# Fitting an antibody Fv to a helix-turn-helix regulator

The binder covers a mostly helical patch on a helix-turn-helix transcriptional regulator from Mammaliicoccus. This surface includes a helix bearing hydrophobic side chains and lysines, an adjoining glutamate-rich stretch, part of a strand and the N-terminus.

Target sequence: MSVEIKQLCLKSLLVDKGYSVKRFSEKVPMDYVYLINIINGKASPSVTMAIKISKAIGVEVEELFTFTDKEETICNNN

Starting antibody Fv: VH: QVQLVQSGAEVKKPGSSVKVSCKASGGNFSKFTFSWVRQAPGQGLEYLGEVDLARGTINYNKKFKGRVTITADKSTSTAYMELSSLRSEDTAVYYCARLNPPPRGTSDRSDYWGQGTMVTVSS VL: DVVMTQSPLSLPVTLGQPASISCRSSQSDPNGLHLLALNWFQQRPGQSPRRLIYKLEYQLSGVPDRFSGSGSGTDFTLKISRVEAEDVGVYYCMQLLKGSGTFGQGTKLEIK

Modelled complex:
């Protein structure tokens, strides 16, 4: 099982809400370098951390993260 | 605004069946999931099952061993729960609820509950 | 079959003090996906239930910020940071895994 971020979705939400990554790391709260690595796809967060990130930016966890063996890294499609 | 209105109280004999209705208004009925929960007097909550109208799927709590049948009529925006082979321990208030996640792009995270239907099973 | 076990079952609290309710799932969750199915409900005396928390930590609209959910593995907690008189009622955890829903036994919160 992997937890994969939809890389473009979180970045665009941060821009829309006026957050730098640093300011957002303080709001969650979480380690800044860890957040950078998650955003860039270099770290896979726990389900608990994915919930905390998504709640902090104000979206449902499924808008930012994919929970599958096979992954599609596209921002939000319904 | 969304409103769920359930059918009235019923008194039933053991071995018979009861069918409780839940009429939804003020929303897009066919896009949502409707859940059924019951509560025996002085007891906790029990989940019975749900109908997911968007996907066309129905799921049941296996504890009831096939005694629960959940259906929906899109033309009347009404969900139904039928419980068969009634026993005295099925005496409870039966609730329907719409427990959906919020729509995208909104912060409004609301659930909707029916008023409850008292079903009394007495010999 | 999943069993959700709450503790305590009865919780007398002084107004303004914190309260904490625990819930444990009998089903292991090695990949953590069951956290996304964890809910907390409140039932005030004489009322229909209402959901307070979904997906472990998300609050429904109108739920005061003093209510928070947390958890990991199979252990979950609902916290009320400062209990108010309106918080009297029964609290249930509930795990809903695609049509397989299970409530805990309930925790009755009362004001001392």
């Amino acid at each position: 099982m992997s937890v994969e971020i939809k890389q473009l979705c979180l970045k665009s939400l941060l821009v829309d809400k006026g957050y730098s990554v640093k300011r957002f790391s303080e709001k969650v709260p979480m380690d800044y370098v860890y957040l950078i690595n998650i955003i860039n796809g270099k770290a896979s967060p726990s389900v608990t951390m994915a919930i905390k990130i998504s709640k902090a930016i104000g979206v449902e966890v499924e808008e930012l993260f994919t929970f599958t063996d096979k992954e599609e890294t596209i921002c939000n499609n319904n | 605004q969304v409103q769920l209105v359930q059918s009235g109280a019923e008194v039933k004999k053991p071995g018979s069946s009861v069918k409780v209705s839940c009429k939804a208004s003020g929303g897009n009925f066919s896009k949502f999931t409707f859940s059924w929960v019951r509560q025996a007097p002085g007891q906790g909550l029990e989940y019975l099952g749900e109908v997911d109208l968007a996907r066309g799927t129905i799921n049941y709590n296996k504890k009831f061993k096939g005694r629960v049948t959940i259906t929906a009529d899109k033309s009347t925006s009404t969900a139904y729960m039928e419980l068969s082979s009634l026993r005295s321990e099925d005496t409870a208030v039966y609730y329907c609820a719409r427990l959906n996640p919020p729509p995208r792009g909104t912060s409004d995270r609301s659930d909707y509950w029916g008023q409850g239907t008292m079903v009394t099973v007495s010999s | 079959d999943v069993v959700m076990t709450q503790s305590p079952l009865s919780l007398p609290v002084t107004l303004g003090q914190p309260a904490s309710i625990s819930c444990r799932s009998s089903q292991s969750d090695p990949n953590g996906l069951h956290l996304l199915a964890l809910n907390w409900f409140q039932q005030r005396p004489g009322q229909s239930p209402r959901r307070l928390i979904y997906k472990l930590e998300y609050q429904l609209s109108g739920v005061p910020d003093r209510f928070s959910g947390s958890g990991s593995g199979t252990d979950f907690t609902l916290k009320i940071s400062r209990v108010e008189a309106e918080d009297v009622g029964v609290y249930y955890c509930m795990q809903l895994l695609k049509g397989s829903g299970t409530f805990g036994q309930g925790t009755k919160l009362e004001i001392k």

Every structure and outcome here comes from computation, not from experiment. Binder residues are marked heavy or light and numbered sequentially along each chain, without an antibody numbering scheme. Each mutant is compared with the parent sequence, meaning the best design so far.

## The light-chain contact surface

Problem: Light Gly32→Glu replaces a CDR-L1 glycine that only grazes target Val47. Would the modelled complex be more or less stable?

Solution: It is predicted to be about equally stable, so the parent sequence stays. The glutamate rests against target Val47, while heavy Arg104 loses its packing and salt bridge with target Glu63. The gain and loss may offset each other, or neither may matter much.

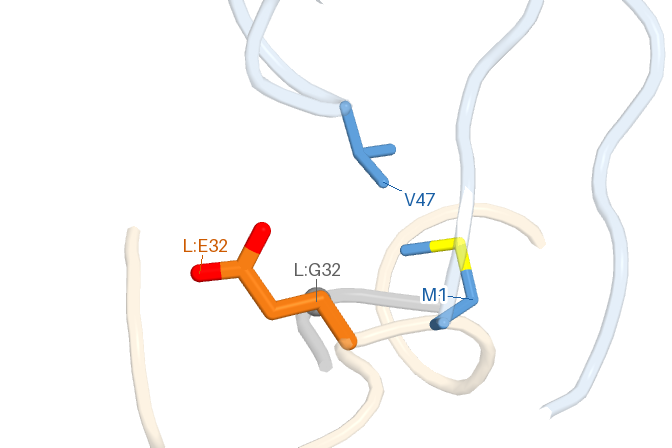
Light Gly32→Glu near target Met1 and Val47, with the old residue gray, the new one orange and target residues blue. Here and below, any dashes link polar atoms that lie close in one sampled model; the discussion ignores those that don't recur across predictions.

Problem: Light Leu35→Phe changes a CDR-L1 leucine lying against target Val47. Should we worry about binding?

Solution: Yes, binding is predicted to worsen greatly, and leucine stays. The mutant has no reliable pose, so its contacts are unknown. A rigid aromatic ring may be too bulky for the space beside the target helix.

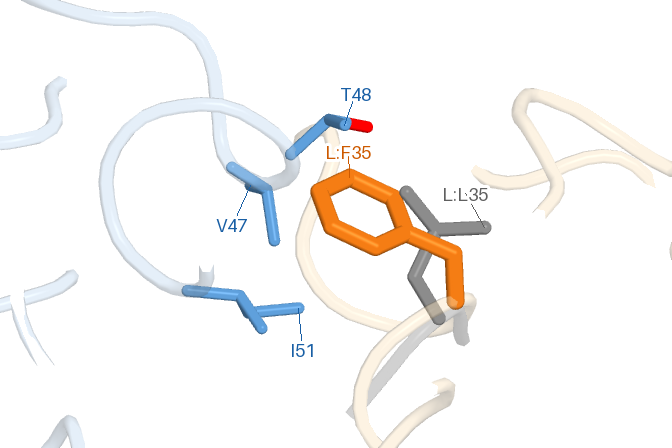
Light Leu35→Phe laid onto the parent's pose, with target Val47, Thr48 and Ile51.

Problem: Light Leu56→Phe alters a CDR-L2 leucine that touches target Ile51. Would the modelled binder hold on more firmly?

Solution: No, its predicted hold is far weaker, and the substitution is dropped. This mutant cannot be placed on the target with confidence either. Both side chains are hydrophobic, so size or shape is the likelier difficulty.

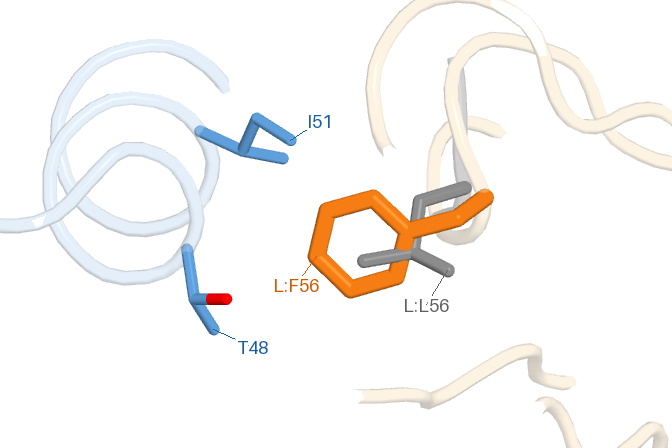
Light Leu56→Phe laid onto the parent's pose, with target Thr48 and Ile51.

Problem: Light Tyr54→Glu replaces a framework tyrosine that lies against target Glu60 and hydrogen-bonds to it. Does the predicted stability of the complex rise or fall?

Solution: The complex is predicted to be less stable, so tyrosine stays. The new carboxylate sits close to target Glu60, probably turning an attraction into a repulsion. The pose shifts: heavy Arg104 leaves target Glu63, which takes a hydrogen bond from the heavy Gly105 backbone, and heavy Ser107 meets target Gly58 and Val59.

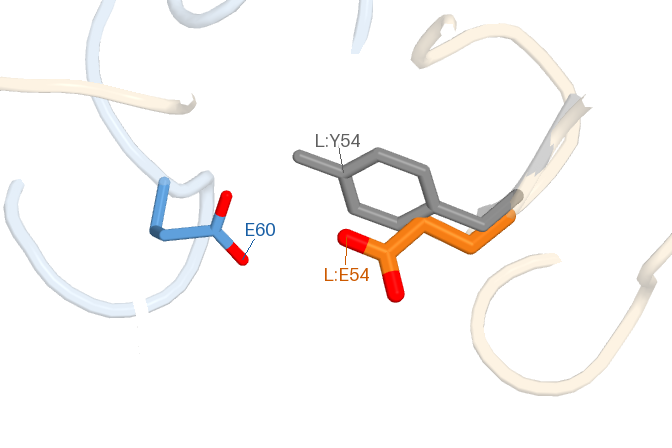
Light Tyr54→Glu beside target Glu60.

Problem: Light Asn31→Ala shortens a CDR-L1 residue resting on target Met1. Is binding at risk?

Solution: No, predicted binding hardly changes, and the parent sequence stands. Alanine only brushes target Met1, Val47 and Asp69, which suggests that the asparagine's contact contributes little.

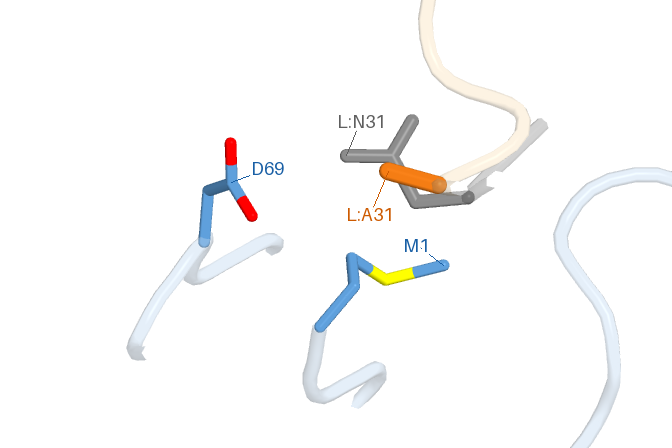
Light Asn31→Ala with target Met1 and Asp69.

## Light-chain loops along the target helix

Problem: Light Glu57→Met replaces a CDR-L2 glutamate that touches target Ile51, forms a salt bridge with target Lys52 and makes a backbone hydrogen bond to target Lys55. With methionine there, would the modelled grip be firmer?

Solution: Yes, it is predicted to be firmer, and this mutant becomes the parent sequence. Methionine lies across target Ile51, Lys52 and Lys55. The light Gly71 backbone gains a hydrogen bond to target Thr48, while light Leu33 loses touch with target Met1. Lysines have long hydrocarbon stems, and covering these along with the isoleucine plausibly outweighs the lost polar bonds.

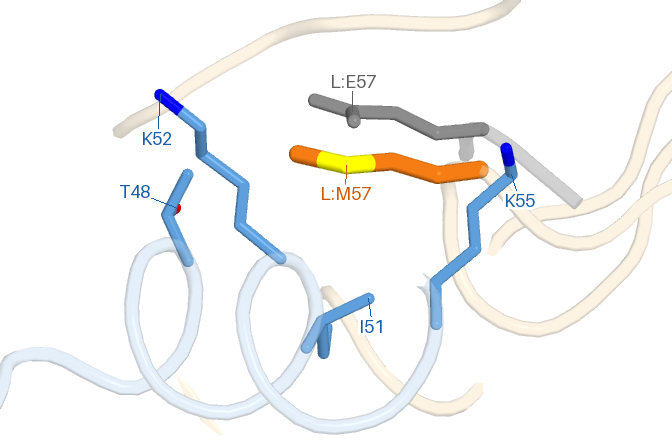
Light Glu57→Met with target Thr48, Ile51, Lys52 and Lys55.

Problem: Light Gly32→Glu now enters the new parent sequence, where the glycine still just skims target Val47. Is the modelled complex more or less stable?

Solution: Its computed stability is about the same, and glycine stays. Glutamate settles against target Val47 and light Leu33 regains target Met1, but heavy Arg104 loses its salt bridge with target Glu63. The exchange seems to be worth little overall.

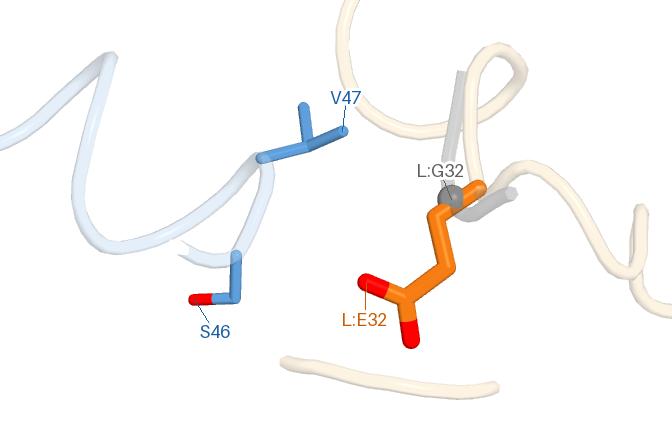
Light Gly32→Glu with target Ser46 and Val47.

Problem: Light Ala37→Gly removes a methyl group from a CDR-L1 residue with no lasting target contact. Should we be concerned for binding?

Solution: No, binding is expected to improve, and the substitution is carried forward. Glycine makes no lasting contact either, so the contacts do not explain the gain. Extra room or backbone freedom might help neighboring light Leu35 and Leu36 sit against the target.

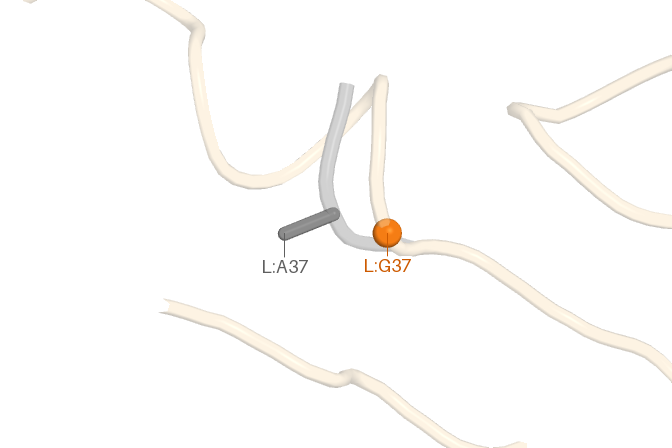
Light Ala37→Gly, with no target residue near enough to draw.

Problem: Light Met57→Glu restores the starting residue where methionine covers target Ile51, Lys52 and Lys55. Would the modelled binder hold more tightly?

Solution: No, it is predicted to hold less tightly, so methionine stays. Glutamate touches target Ile51 and recovers the salt bridge to target Lys52 and the backbone hydrogen bond to target Lys55. Heavy Arg109 also gains a hydrogen bond to the target Gly58 backbone. Methionine thus wins with either alanine or glycine at light position 37, supporting the idea that nonpolar coverage matters more here than charge pairing.

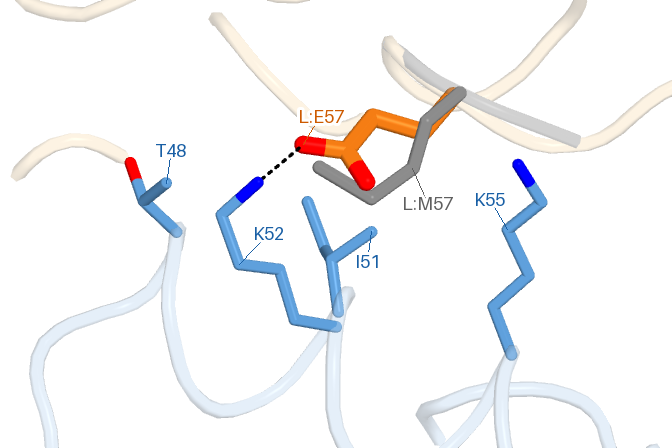
Light Met57→Glu with target Thr48, Ile51, Lys52 and Lys55.

## CDR-L1 at the target's N-terminus and strand

Problem: Light Leu33→His puts a polar ring where leucine leans on target Phe67. Would the modelled complex gain or lose stability?

Solution: Predicted stability is about level, and leucine stays. Histidine instead touches target Met1 and hydrogen-bonds to target Asp69, apparently an even trade.

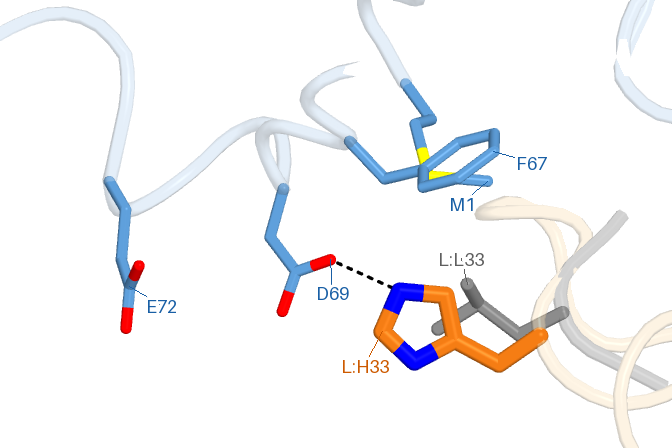
Light Leu33→His with target Met1, Phe67, Asp69 and Glu72.

Problem: Light Asn31→Ile brings a branched hydrophobic side chain to the place where asparagine meets target Met1. Could this harm binding?

Solution: No, the prediction leaves binding much as it is, and the parent sequence is kept. Isoleucine touches the same methionine. With alanine also neutral, this position seems fairly indifferent to size and polarity.

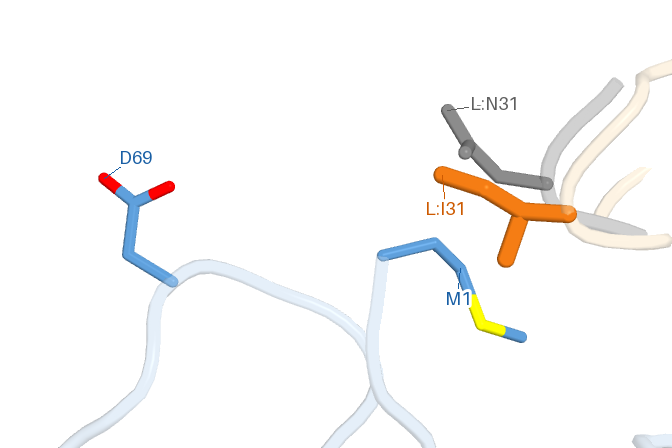
Light Asn31→Ile with target Met1 and Asp69.

## CDR-H3 and the adjoining light-chain surface

Problem: Heavy Pro103→Lys changes a CDR-H3 proline that has no persistent contact with the target. Would lysine give a firmer modelled hold?

Solution: Yes, the computed hold is firmer, and this mutant becomes the parent sequence. Lysine makes no persistent contact itself, but heavy Ser107 gains a backbone-to-backbone hydrogen bond with target Gly58 and rests on target Val59. Removing proline may let the loop settle closer, and a positive charge may suit this acidic part of the target.

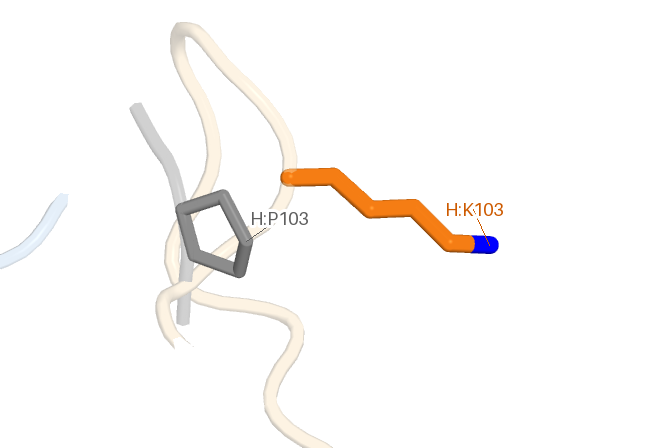
Heavy Pro103→Lys, with the earlier binder laid onto the mutant's pose and no target residue near enough to draw.

Problem: Light Gly32→Glu goes into this parent sequence, whose glycine makes only glancing contact with target Val47. Is the predicted complex more stable or less?

Solution: It is predicted to be about as stable, so glycine remains. Glutamate again lies against target Val47. No other contact changes this time, suggesting that the added packing brings little net benefit.

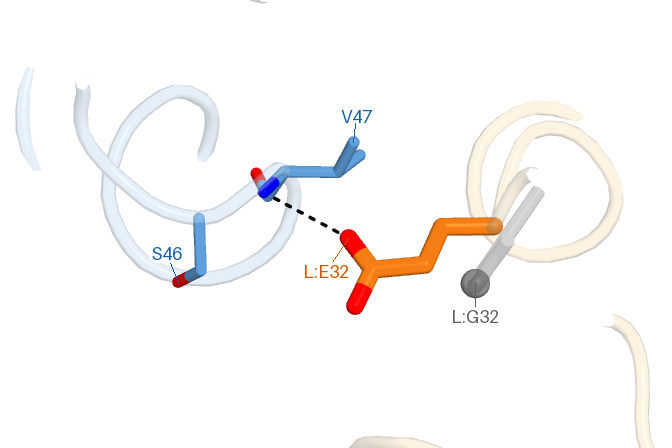
Light Gly32→Glu beside target Ser46 and Val47.

Problem: Light Tyr54→Val replaces the tyrosine that both touches and hydrogen-bonds to target Glu60. Is there reason to worry about binding?

Solution: Yes, predicted binding is far worse, and tyrosine is retained. Valine makes no sustained target contact. It has no hydroxyl to offer the carboxylate and is probably too short to reach it.

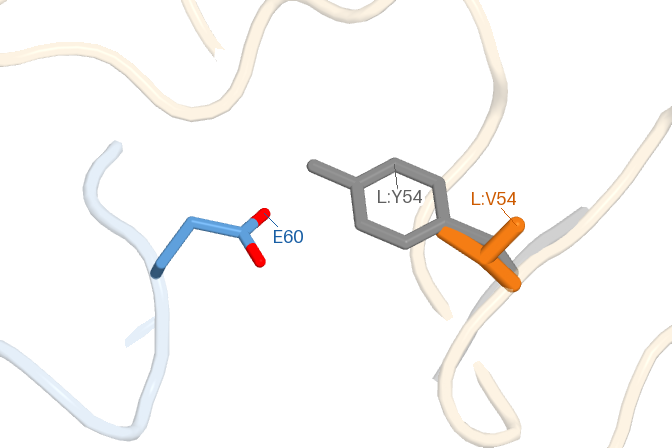
Light Tyr54→Val with target Glu60.

Problem: Heavy Pro102→Arg replaces a CDR-H3 proline seated against target Glu60. Would the modelled binder grip more firmly with arginine?

Solution: No, its expected grip is weaker, so proline stays. Despite its positive charge, arginine finds no steady partner on the target. The pose shifts, and heavy Ser107 loses its contacts with target Gly58 and Val59. This proline probably helps shape the loop as well as providing a contact.

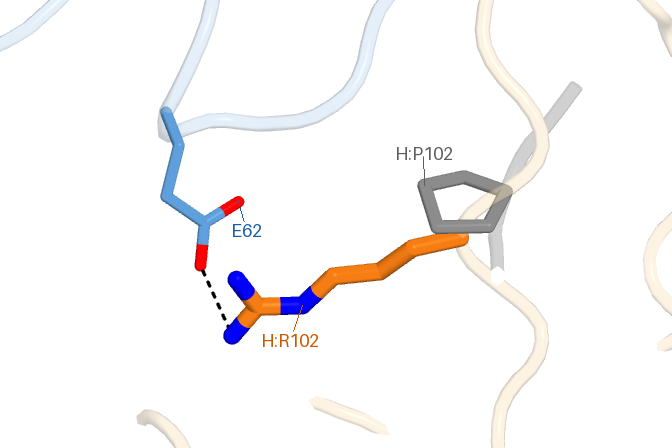
Heavy Pro102→Arg near target Glu62, with the earlier binder laid onto the mutant's pose.

## The whole interface

The best design carries light Glu57→Met + light Ala37→Gly + heavy Pro103→Lys. It is predicted to bind far better than the starting Fv, although its interface is modelled with only moderate confidence.

Final sequence: VH: QVQLVQSGAEVKKPGSSVKVSCKASGGNFSKFTFSWVRQAPGQGLEYLGEVDLARGTINYNKKFKGRVTITADKSTSTAYMELSSLRSEDTAVYYCARLNPPKRGTSDRSDYWGQGTMVTVSS VL: DVVMTQSPLSLPVTLGQPASISCRSSQSDPNGLHLLGLNWFQQRPGQSPRRLIYKLMYQLSGVPDRFSGSGSGTDFTLKISRVEAEDVGVYYCMQLLKGSGTFGQGTKLEIK

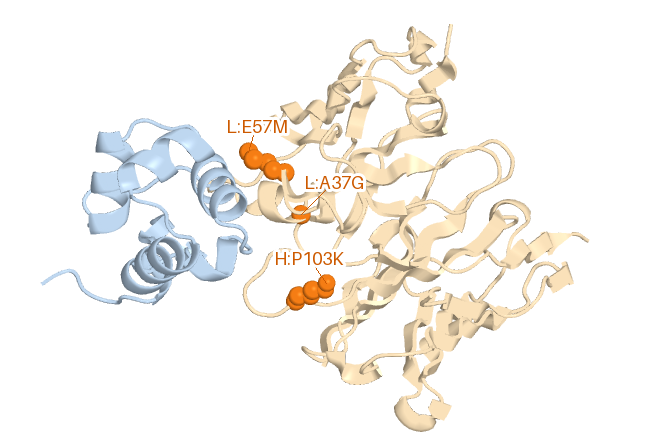
The final complex, with the target pale blue, the binder pale orange and the side chains that differ from the start as orange spheres.

Along the target helix, the predictions favor nonpolar side chains of moderate bulk. Light Leu35, Leu36 and Leu56 together cover target Val47 and Ile51, and phenylalanine at light 35 or 56 is strongly disfavored. At light 57, methionine lying across the isoleucine and lysines is preferred to a salt-bridging glutamate.

Around target Glu60, they favor keeping light Tyr54 for its ring and hydroxyl, and heavy Pro102 for its compact, rigid shape. Light Lys55 and heavy Arg109 supply salt bridges to that glutamate, while light Tyr58 spans both regions and hydrogen-bonds to the backbone of target Val59 and Val61. No substitution tests these three binder residues. Glutamate or valine at light 54 and arginine at heavy 102 are best avoided.

The substitutions tried at light 31, 32 and 33 make little difference. The predictions do favor glycine at light 37 and lysine at heavy 103, neither of which steadily touches the target, perhaps because each helps its loop present the residues that do.